# Fitting a minibinder to bis(5'-nucleosyl)-tetraphosphatase

The surface covered by the binder lies toward the N-terminus of an asymmetrical bis(5'-nucleosyl)-tetraphosphatase from Gammaproteobacteria. A short helix and several loops make up much of it, mixing charged side chains with nonpolar ones.

Target sequence: MINAQPRQDCYFCRVSAGLTDPFIYENRSFVGIFDTNPVNPGHALVIPRRHVVSLFELNETEQSDYFDAIHGVRQAIETTDRHDLYRNMQNRDYLRERPKDHIETVLKSPFLNQRPDAYTIGNNDGRAAGRSIDHLHIILIPRYTGDVEDPRGGIRNIIPDRAKYQWLAPGAPAGSTRASEG

The starting minibinder has 66 residues: SEEGERKLRELYEEGYVSEEELEELRRYFSSWNVDPETRDNFMIMAADRLARDPEFRRAFLARIRR

The two are predicted to dock like this:
């Protein structure tokens, strides 16, 4: 079986080699970085050093290192002075096309250096799920009370109009939430 | 393979890193859990940047020393 090789045309391969941004975490199998196009303060990525596309291609050692990396990146999110972080990002020259300046938006966020109240964690495993770069990246998005009007449904909101359960409809009494969510 | 090691050695031979820093680079890349070809390609990519960018070189060497 031919193993995947790092590719100079792959942005996350260059990130994993330390050629773009400083790591906020690293172990033998993974690196962590803050996303340069953040949606919330502390938006971060966990990226395998090996060029693999799918979470389901991780080998046994990588599977063991994966949760350590998620934990380490979470700790880095909670201990980093994010004002200095994002100000420094504005001054960096990146190898990719520059995104719109979401960094300016997070610098003005009331949540900028607040400890996250929660995390949404996942990945887009396949182009039908929205993957834009063919190199695995696990996404940690810190969540803050009030960051959206109604957070109910959680990750299900990626399918608009199908996220809410009937018993979670507007007007449901507080504390009546069923234990099971699908 | 040998190309990544050759690139790292060239950094030392051309005066970009000290002998101690060369050993630190070797230890850093050997600690990665990747196949030898992957490690070799990363060493090549890193060596090219380390040679051309003094500010990157200083920051990189300081980081891996920890």
């Amino acid at each position: 079986m031919i193993n995947a090789q790092p590719r100079q045309d792959c942005y996350f391969c260059r990130v994993s080699a330390g050629l773009t941004d400083p790591f906020i975490y690293e172990n033998r199998s993974f690196v962590g970085i803050f996303d340069t196009n953040p949606v919330n303060p502390g938006h971060a990525l966990v990226i395998p050093r090996r060029h693999v596309v799918s979470l389901f291609e991780l080998n046994e050692t990588e599977q063991s290192d994966y949760f350590d990396a998620i934990h380490g990146v979470r700790q880095a999110i909670e201990t980093t002075d994010r004002h200095d972080l994002y100000r420094n990002m504005q001054n960096r020259d990146y190898l990719r096309e520059r995104p719109k300046d979401h960094i300016e938006t997070v610098l003005k966020s009331p949540f900028l250096n607040q400890r996250p109240d929660a995390y949404t964690i996942g990945n887009n495993d396949g182009r039908a799920a929205g993957r834009s770069i063919d190199h695995l990246h696990i996404i940690l998005i810190p969540r803050y009370t009030g960051d959206v009007e109604d957070p109910r449904g959680g990750i299900r909101n990626i399918i608009p109009d199908r996220a809410k359960y009937q018993w979670l409809a507007p007007g449901a009494p507080a504390g009546s939430t069923r234990a099971s969510e699908g | 393979s040998e190309e990544g090691e050759r690139k790292l050695r060239e950094l030392y031979e051309e005066g970009y890193v000290s002998e101690e820093e060369l050993e630190e680079l070797r230890r850093y890349f050997s600690s990665w859990n990747v196949d030898p070809e992957t490690r070799d390609n990363f060493m090549i990519m890193a060596a090219d940047r380390l040679a051309r960018d003094p500010e990157f070189r200083r920051a990189f060497l300081a980081r891996i020393r920890r």

Both the structures and the effects on binding described here are computed, not measured. Each trial makes substitutions in the best binder so far, called the reference. At first this is the starting design, which has no reliable placement on the target.

## Trial 1

With glutamate in place of Asp35 and tyrosine in place of Arg63, predicted affinity goes down. One substitution lengthens an acidic loop residue, and the other removes a positive charge from helix 4. Neither design docks convincingly, so contacts cannot explain the loss.

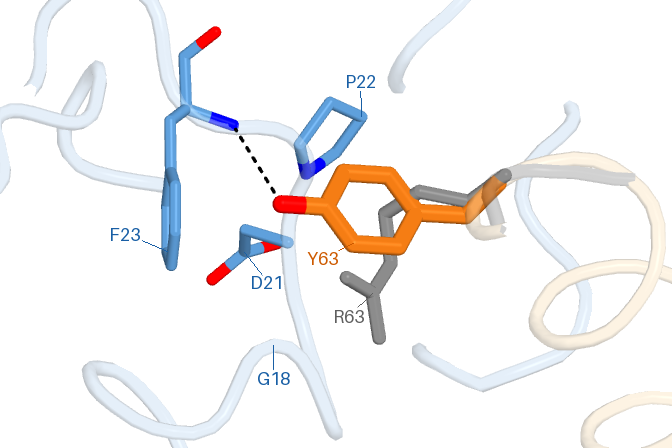
Tyrosine (orange) in place of Arg63 (gray), with target Gly18, Asp21, Pro22 and Phe23 (blue) and the old binder laid onto the new pose. Dashes in these pictures mark polar contacts in a single prediction; some don't hold up in repeat predictions, and the text doesn't count them.

## Trial 2

Modeling suggests that valine in place of Tyr28 and isoleucine in place of Arg63 loosen binding relative to the reference. Both trade hydrogen-bonding side chains for branched hydrocarbons, and the binder's position remains uncertain.

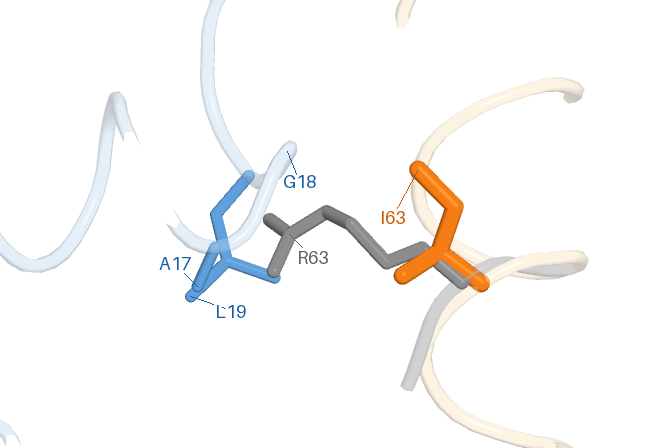
Isoleucine in place of Arg63, with target Ala17, Gly18 and Leu19 and the old binder superposed on the new pose.

## Trial 3

A variant with phenylalanine in place of Ser31, aspartate in place of Asn33 and valine in place of Asn41 is predicted to underperform the reference. The substitutions span helix 2, the following loop and helix 3, but there is no dependable interface to interpret.

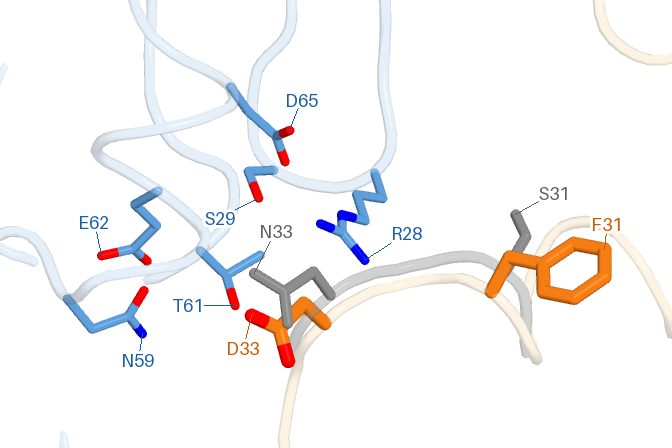
Aspartate in place of Asn33 and phenylalanine in place of Ser31, with target residues including Arg28, Ser29 and Glu62.

## Trial 4

With glutamine in place of Asn33 and leucine in place of Arg63, computed affinity falls. The longer loop amide and the nonpolar replacement on helix 4 leave the docking unresolved.

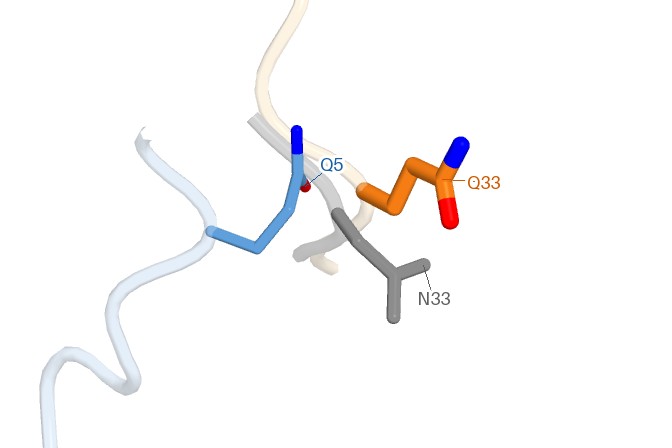
Glutamine in place of Asn33, with target Gln5 and the old binder overlaid on the new pose.

## Trial 5

Methionine in place of Val34 and leucine in place of Arg63 loosen modeled binding. Both offer flexible hydrophobic surface, yet no trustworthy pose emerges.

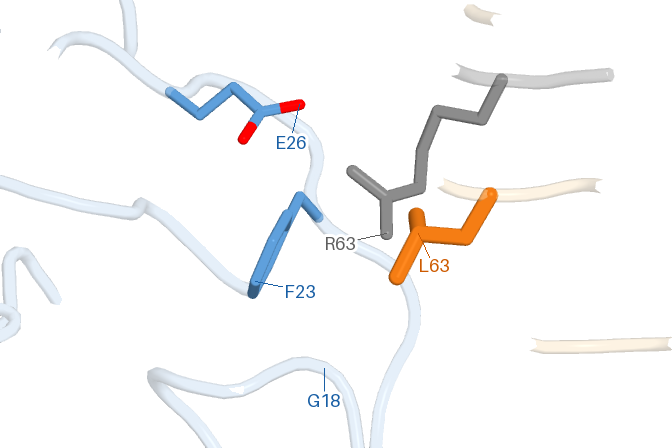
Leucine in place of Arg63, with target Gly18, Phe23 and Glu26.

## Trial 6

Threonine in place of Tyr28, paired with tyrosine in place of Phe56, is predicted to do worse than the reference. Helix 2 loses a ring and helix 4 gains a hydroxyl, with no reliable contacts to show which matters. The starting design remains the reference.

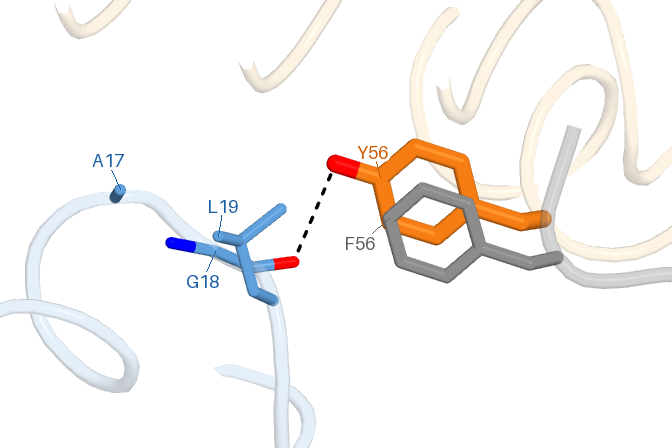
Tyrosine in place of Phe56, with target Ala17, Gly18 and Leu19.

## Trial 7

With leucine in place of Phe42, predicted affinity rises sharply. The binder now takes a well-defined position, with its Leu42 on helix 3 resting against target Pro6. Leucine is still hydrophobic but smaller than phenylalanine, which may let the helix settle against the target. This single substitution is carried forward.

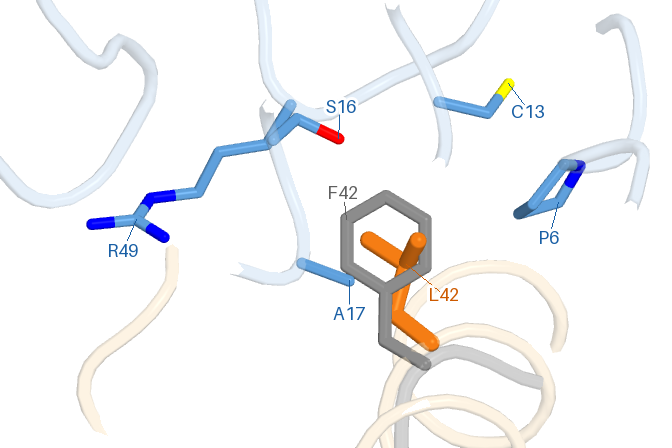
Leucine in place of Phe42, with target Pro6, Cys13, Ser16, Ala17 and Arg49.

## Trial 8

The modeled complex suggests that aspartate in place of Asn41 and leucine in place of Ile44 tighten binding. Binder Asn41 lies against target Pro6, whereas Asp41 meets target Arg7 and forms a salt bridge with it. Binder position 44 makes no consistent contact either way.

Nearby, binder Thr38 leaves target Pro6 to pack against and hydrogen bond with Arg7. Binder Leu42 exchanges target Pro6 for Cys13, and binder Glu37 loses target Gln5. The new charge pair is a plausible cause of the gain, though it is not tested alone. Both substitutions are kept.

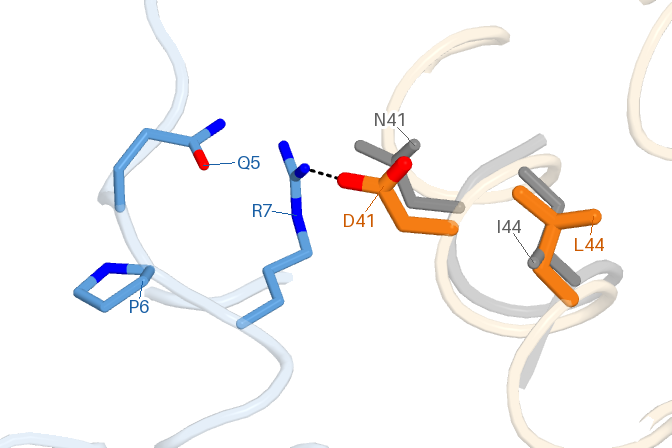
Aspartate in place of Asn41 and leucine in place of Ile44, with target Gln5, Pro6 and Arg7.

## Trial 9

A design with isoleucine in place of Ala46 and tryptophan in place of Phe56 is predicted to outperform the reference. Binder Ala46 only grazes target Ala17 and Leu19, while Ile46 makes a real contact with Ala17. Binder Phe56 covers target Gly18 and Leu19, while Trp56 rests on Leu19.

Binder Met45 also gains target Leu19, although binder Thr38 stops packing against target Arg7 and binder Leu42 loses target Cys13 and Ala17. Together the larger side chains may fit this nonpolar patch better, and both enter the reference.

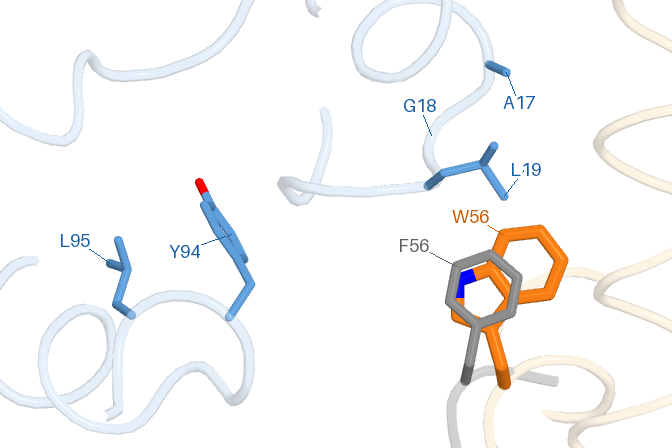
Tryptophan in place of Phe56, with target Ala17, Gly18, Leu19, Tyr94 and Leu95.

## Trial 10

With threonine in place of Ser18, arginine in place of Asp40 and glutamate in place of Arg52, computed affinity goes up. None of these positions holds a steady contact with the target, before or after. Binder Trp56 does gain a hydrogen bond to the backbone of target Gly18, so the effect may be indirect, but the contacts do not show how it arises. All three are retained.

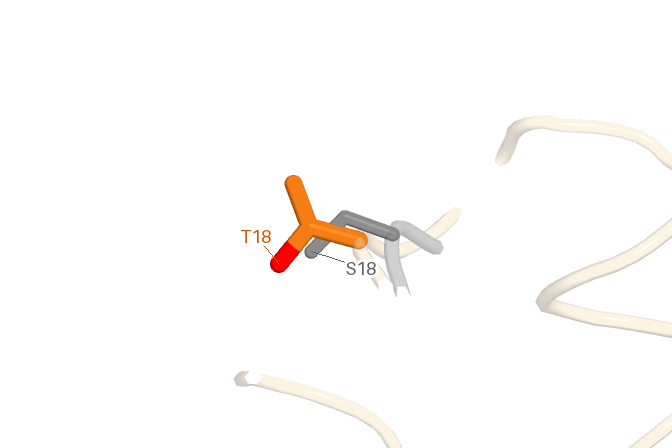
Threonine in place of Ser18, with no target residue near enough to draw.

## Trial 11

Modeling suggests that serine in place of Arg63 greatly loosens binding. In the reference, binder Arg63 lies against target Phe23 and forms a salt bridge with target Glu26. Serine has neither the reach nor the charge for this, which probably explains why the variant can no longer be placed reliably. The arginine stays.

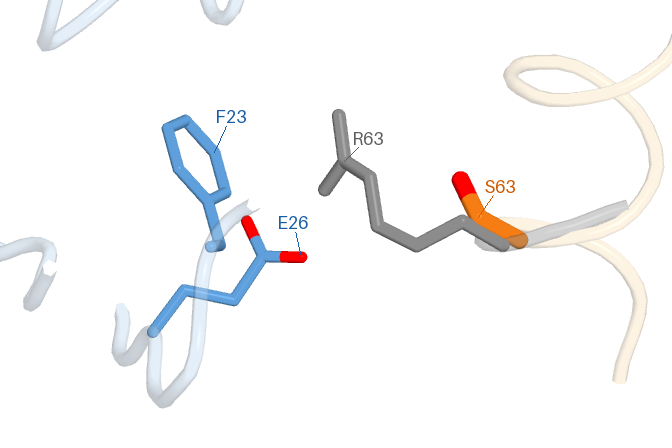
Serine in place of Arg63, with target Phe23 and Glu26 and the variant laid onto the reference pose.

## Trial 12

Aspartate in place of Ser31, together with isoleucine in place of Val34, is predicted to fall far short of the reference. Binder position 31 still just brushes target Arg28, and position 34 still sits against target Arg49 and Arg50.

Binder Asn33, Thr38 and Leu42 gain packing with target Ser29, Arg7 and Ala17, respectively. However, binder Met45 loses target Arg7, and binder Trp56 loses its hydrogen bond to target Gly18. These mixed changes do not readily explain so large a drop, and neither substitution is kept.

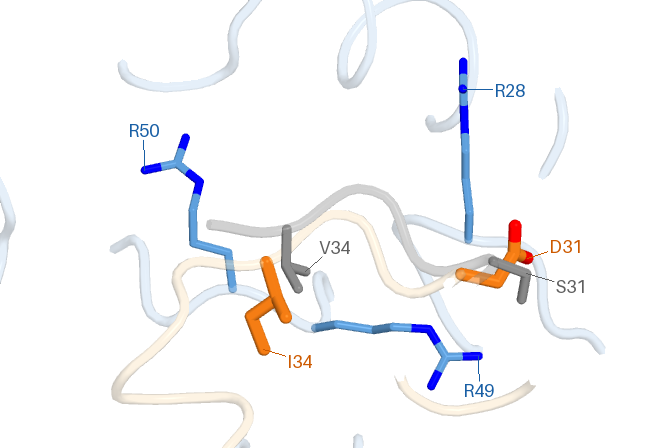
Isoleucine in place of Val34 and aspartate in place of Ser31, with target Arg28, Arg49 and Arg50.

## Trial 13

With alanine in place of Asp41 and phenylalanine in place of Trp56, expected affinity declines. Alanine gives up the packing and salt bridge with target Arg7, and binder Thr38 loses its hydrogen bond to that arginine too. Phenylalanine still touches target Leu19 but lacks the indole NH needed to bond with the target's Gly18 backbone. Either substitution could be responsible, and the reference stands.

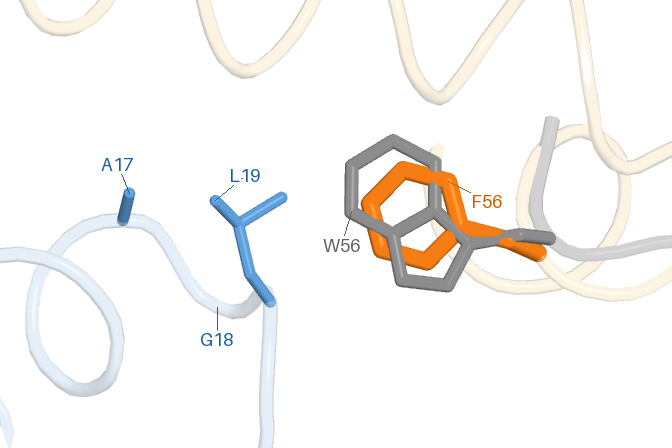
Phenylalanine in place of Trp56, with target Ala17, Gly18 and Leu19.

## Trial 14

Phenylalanine in place of Ile46 and tryptophan in place of Arg63 weaken modeled binding severely. The reference sets binder Ile46 against target Ala17 and binder Arg63 against target Phe23 and Glu26, whereas the variant has no dependable pose. Phenylalanine may crowd the interface, and tryptophan cannot form a salt bridge, but the effects cannot be separated. Both are dropped.

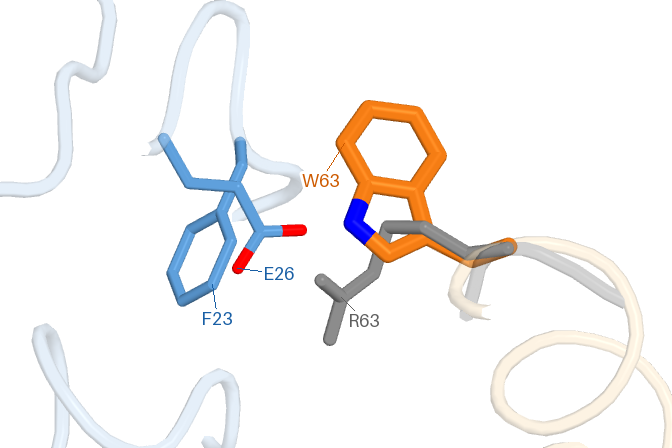
Tryptophan in place of Arg63, with target Phe23 and Glu26 and the variant superposed on the reference pose.

## Trial 15

A variant with asparagine in place of Trp32 and tyrosine in place of Phe60 is predicted to trail the reference by a wide margin. Binder position 32 still contacts target Arg49, and position 60 still only skims target Ala17.

Binder Tyr28 gains a hydrogen bond to target Arg49 but loses packing with target Glu26, and binder Met45 loses target Gln8. Binder Leu42 and Ile46 pick up target Ala17 and Leu19, respectively. A small amide may replace an indole poorly against arginine, though the contacts leave the cause open. The reference is unchanged.

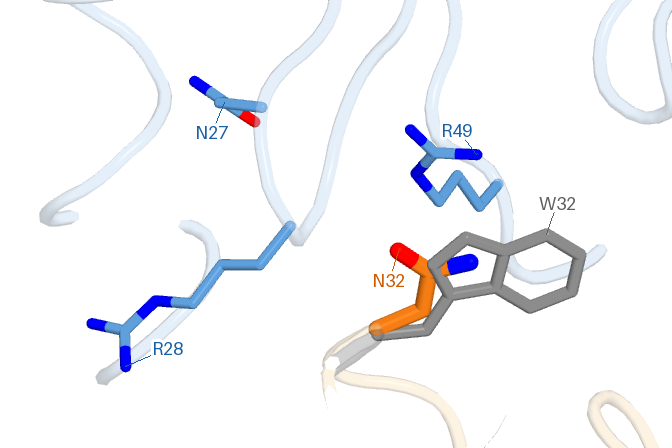
Asparagine in place of Trp32, with target Asn27, Arg28 and Arg49.

## Trial 16

With tyrosine in place of Val34 and methionine in place of Ile46, predicted affinity drops steeply. In the reference, binder Val34 meets target Arg49 and Arg50, and binder Ile46 meets target Ala17. The variant's docking is uncertain, perhaps because one or both longer side chains fit poorly. Neither is adopted.

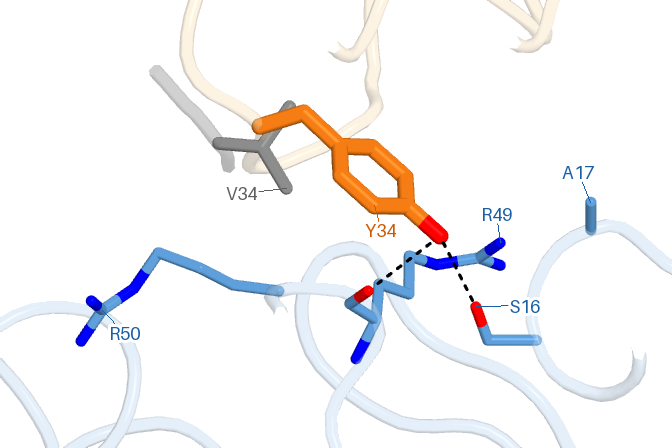
Tyrosine in place of Val34, with target Ser16, Ala17, Arg49 and Arg50.

## What this target wants from a binder

The best design overall comes from trial 10: SEEGERKLRELYEEGYVTEEELEELRRYFSSWNVDPETRRDLMLMIADRLAEDPEWRRAFLARIRR

It carries Thr18, Arg40, Asp41, Leu42, Leu44, Ile46, Glu52 and Trp56 as its substitutions. Its interface is modeled with confidence, and its predicted binding is far better than that of the start.

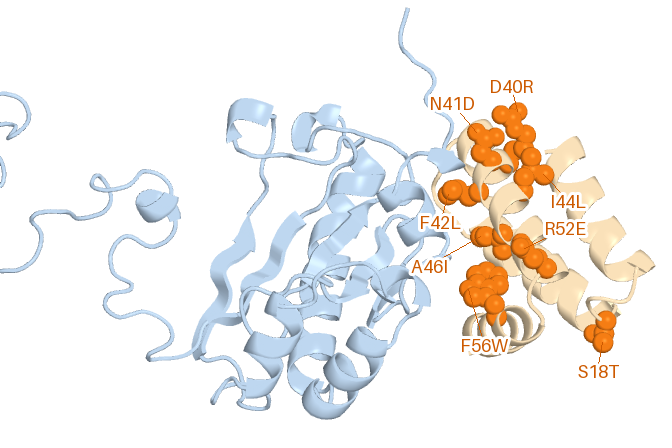
The final complex, with the target pale blue, the binder pale orange and side chains that differ from the start as orange spheres.

The predictions favor a helix 3 built around target Arg7, with leucine rather than phenylalanine at binder position 42, a carboxylate at 41 and a hydrogen-bonding threonine at 38. For target Ala17 to Leu19, they favor nonpolar cover from binder Met45, Ile46 and Trp56, with binder Trp56 and Arg49 also bonding to the target backbone. At binder position 63 they favor a long, positive side chain that reaches target Phe23 and Glu26.

On the other side of the interface, binder Tyr28 hydrogen bonds with target Glu26, and binder Asn33 with target Ser29 and the Arg28 backbone. The binder's aromatic Trp32 and compact Val34 rest against target Arg49.

The predictions argue against replacing binder Arg63, stripping the polar groups from positions 41 and 56, shrinking Trp32, or enlarging Val34 and Ile46. Only positions 42 and 63 are tested alone, so the other preferences are inferred from combined substitutions and modeled contacts.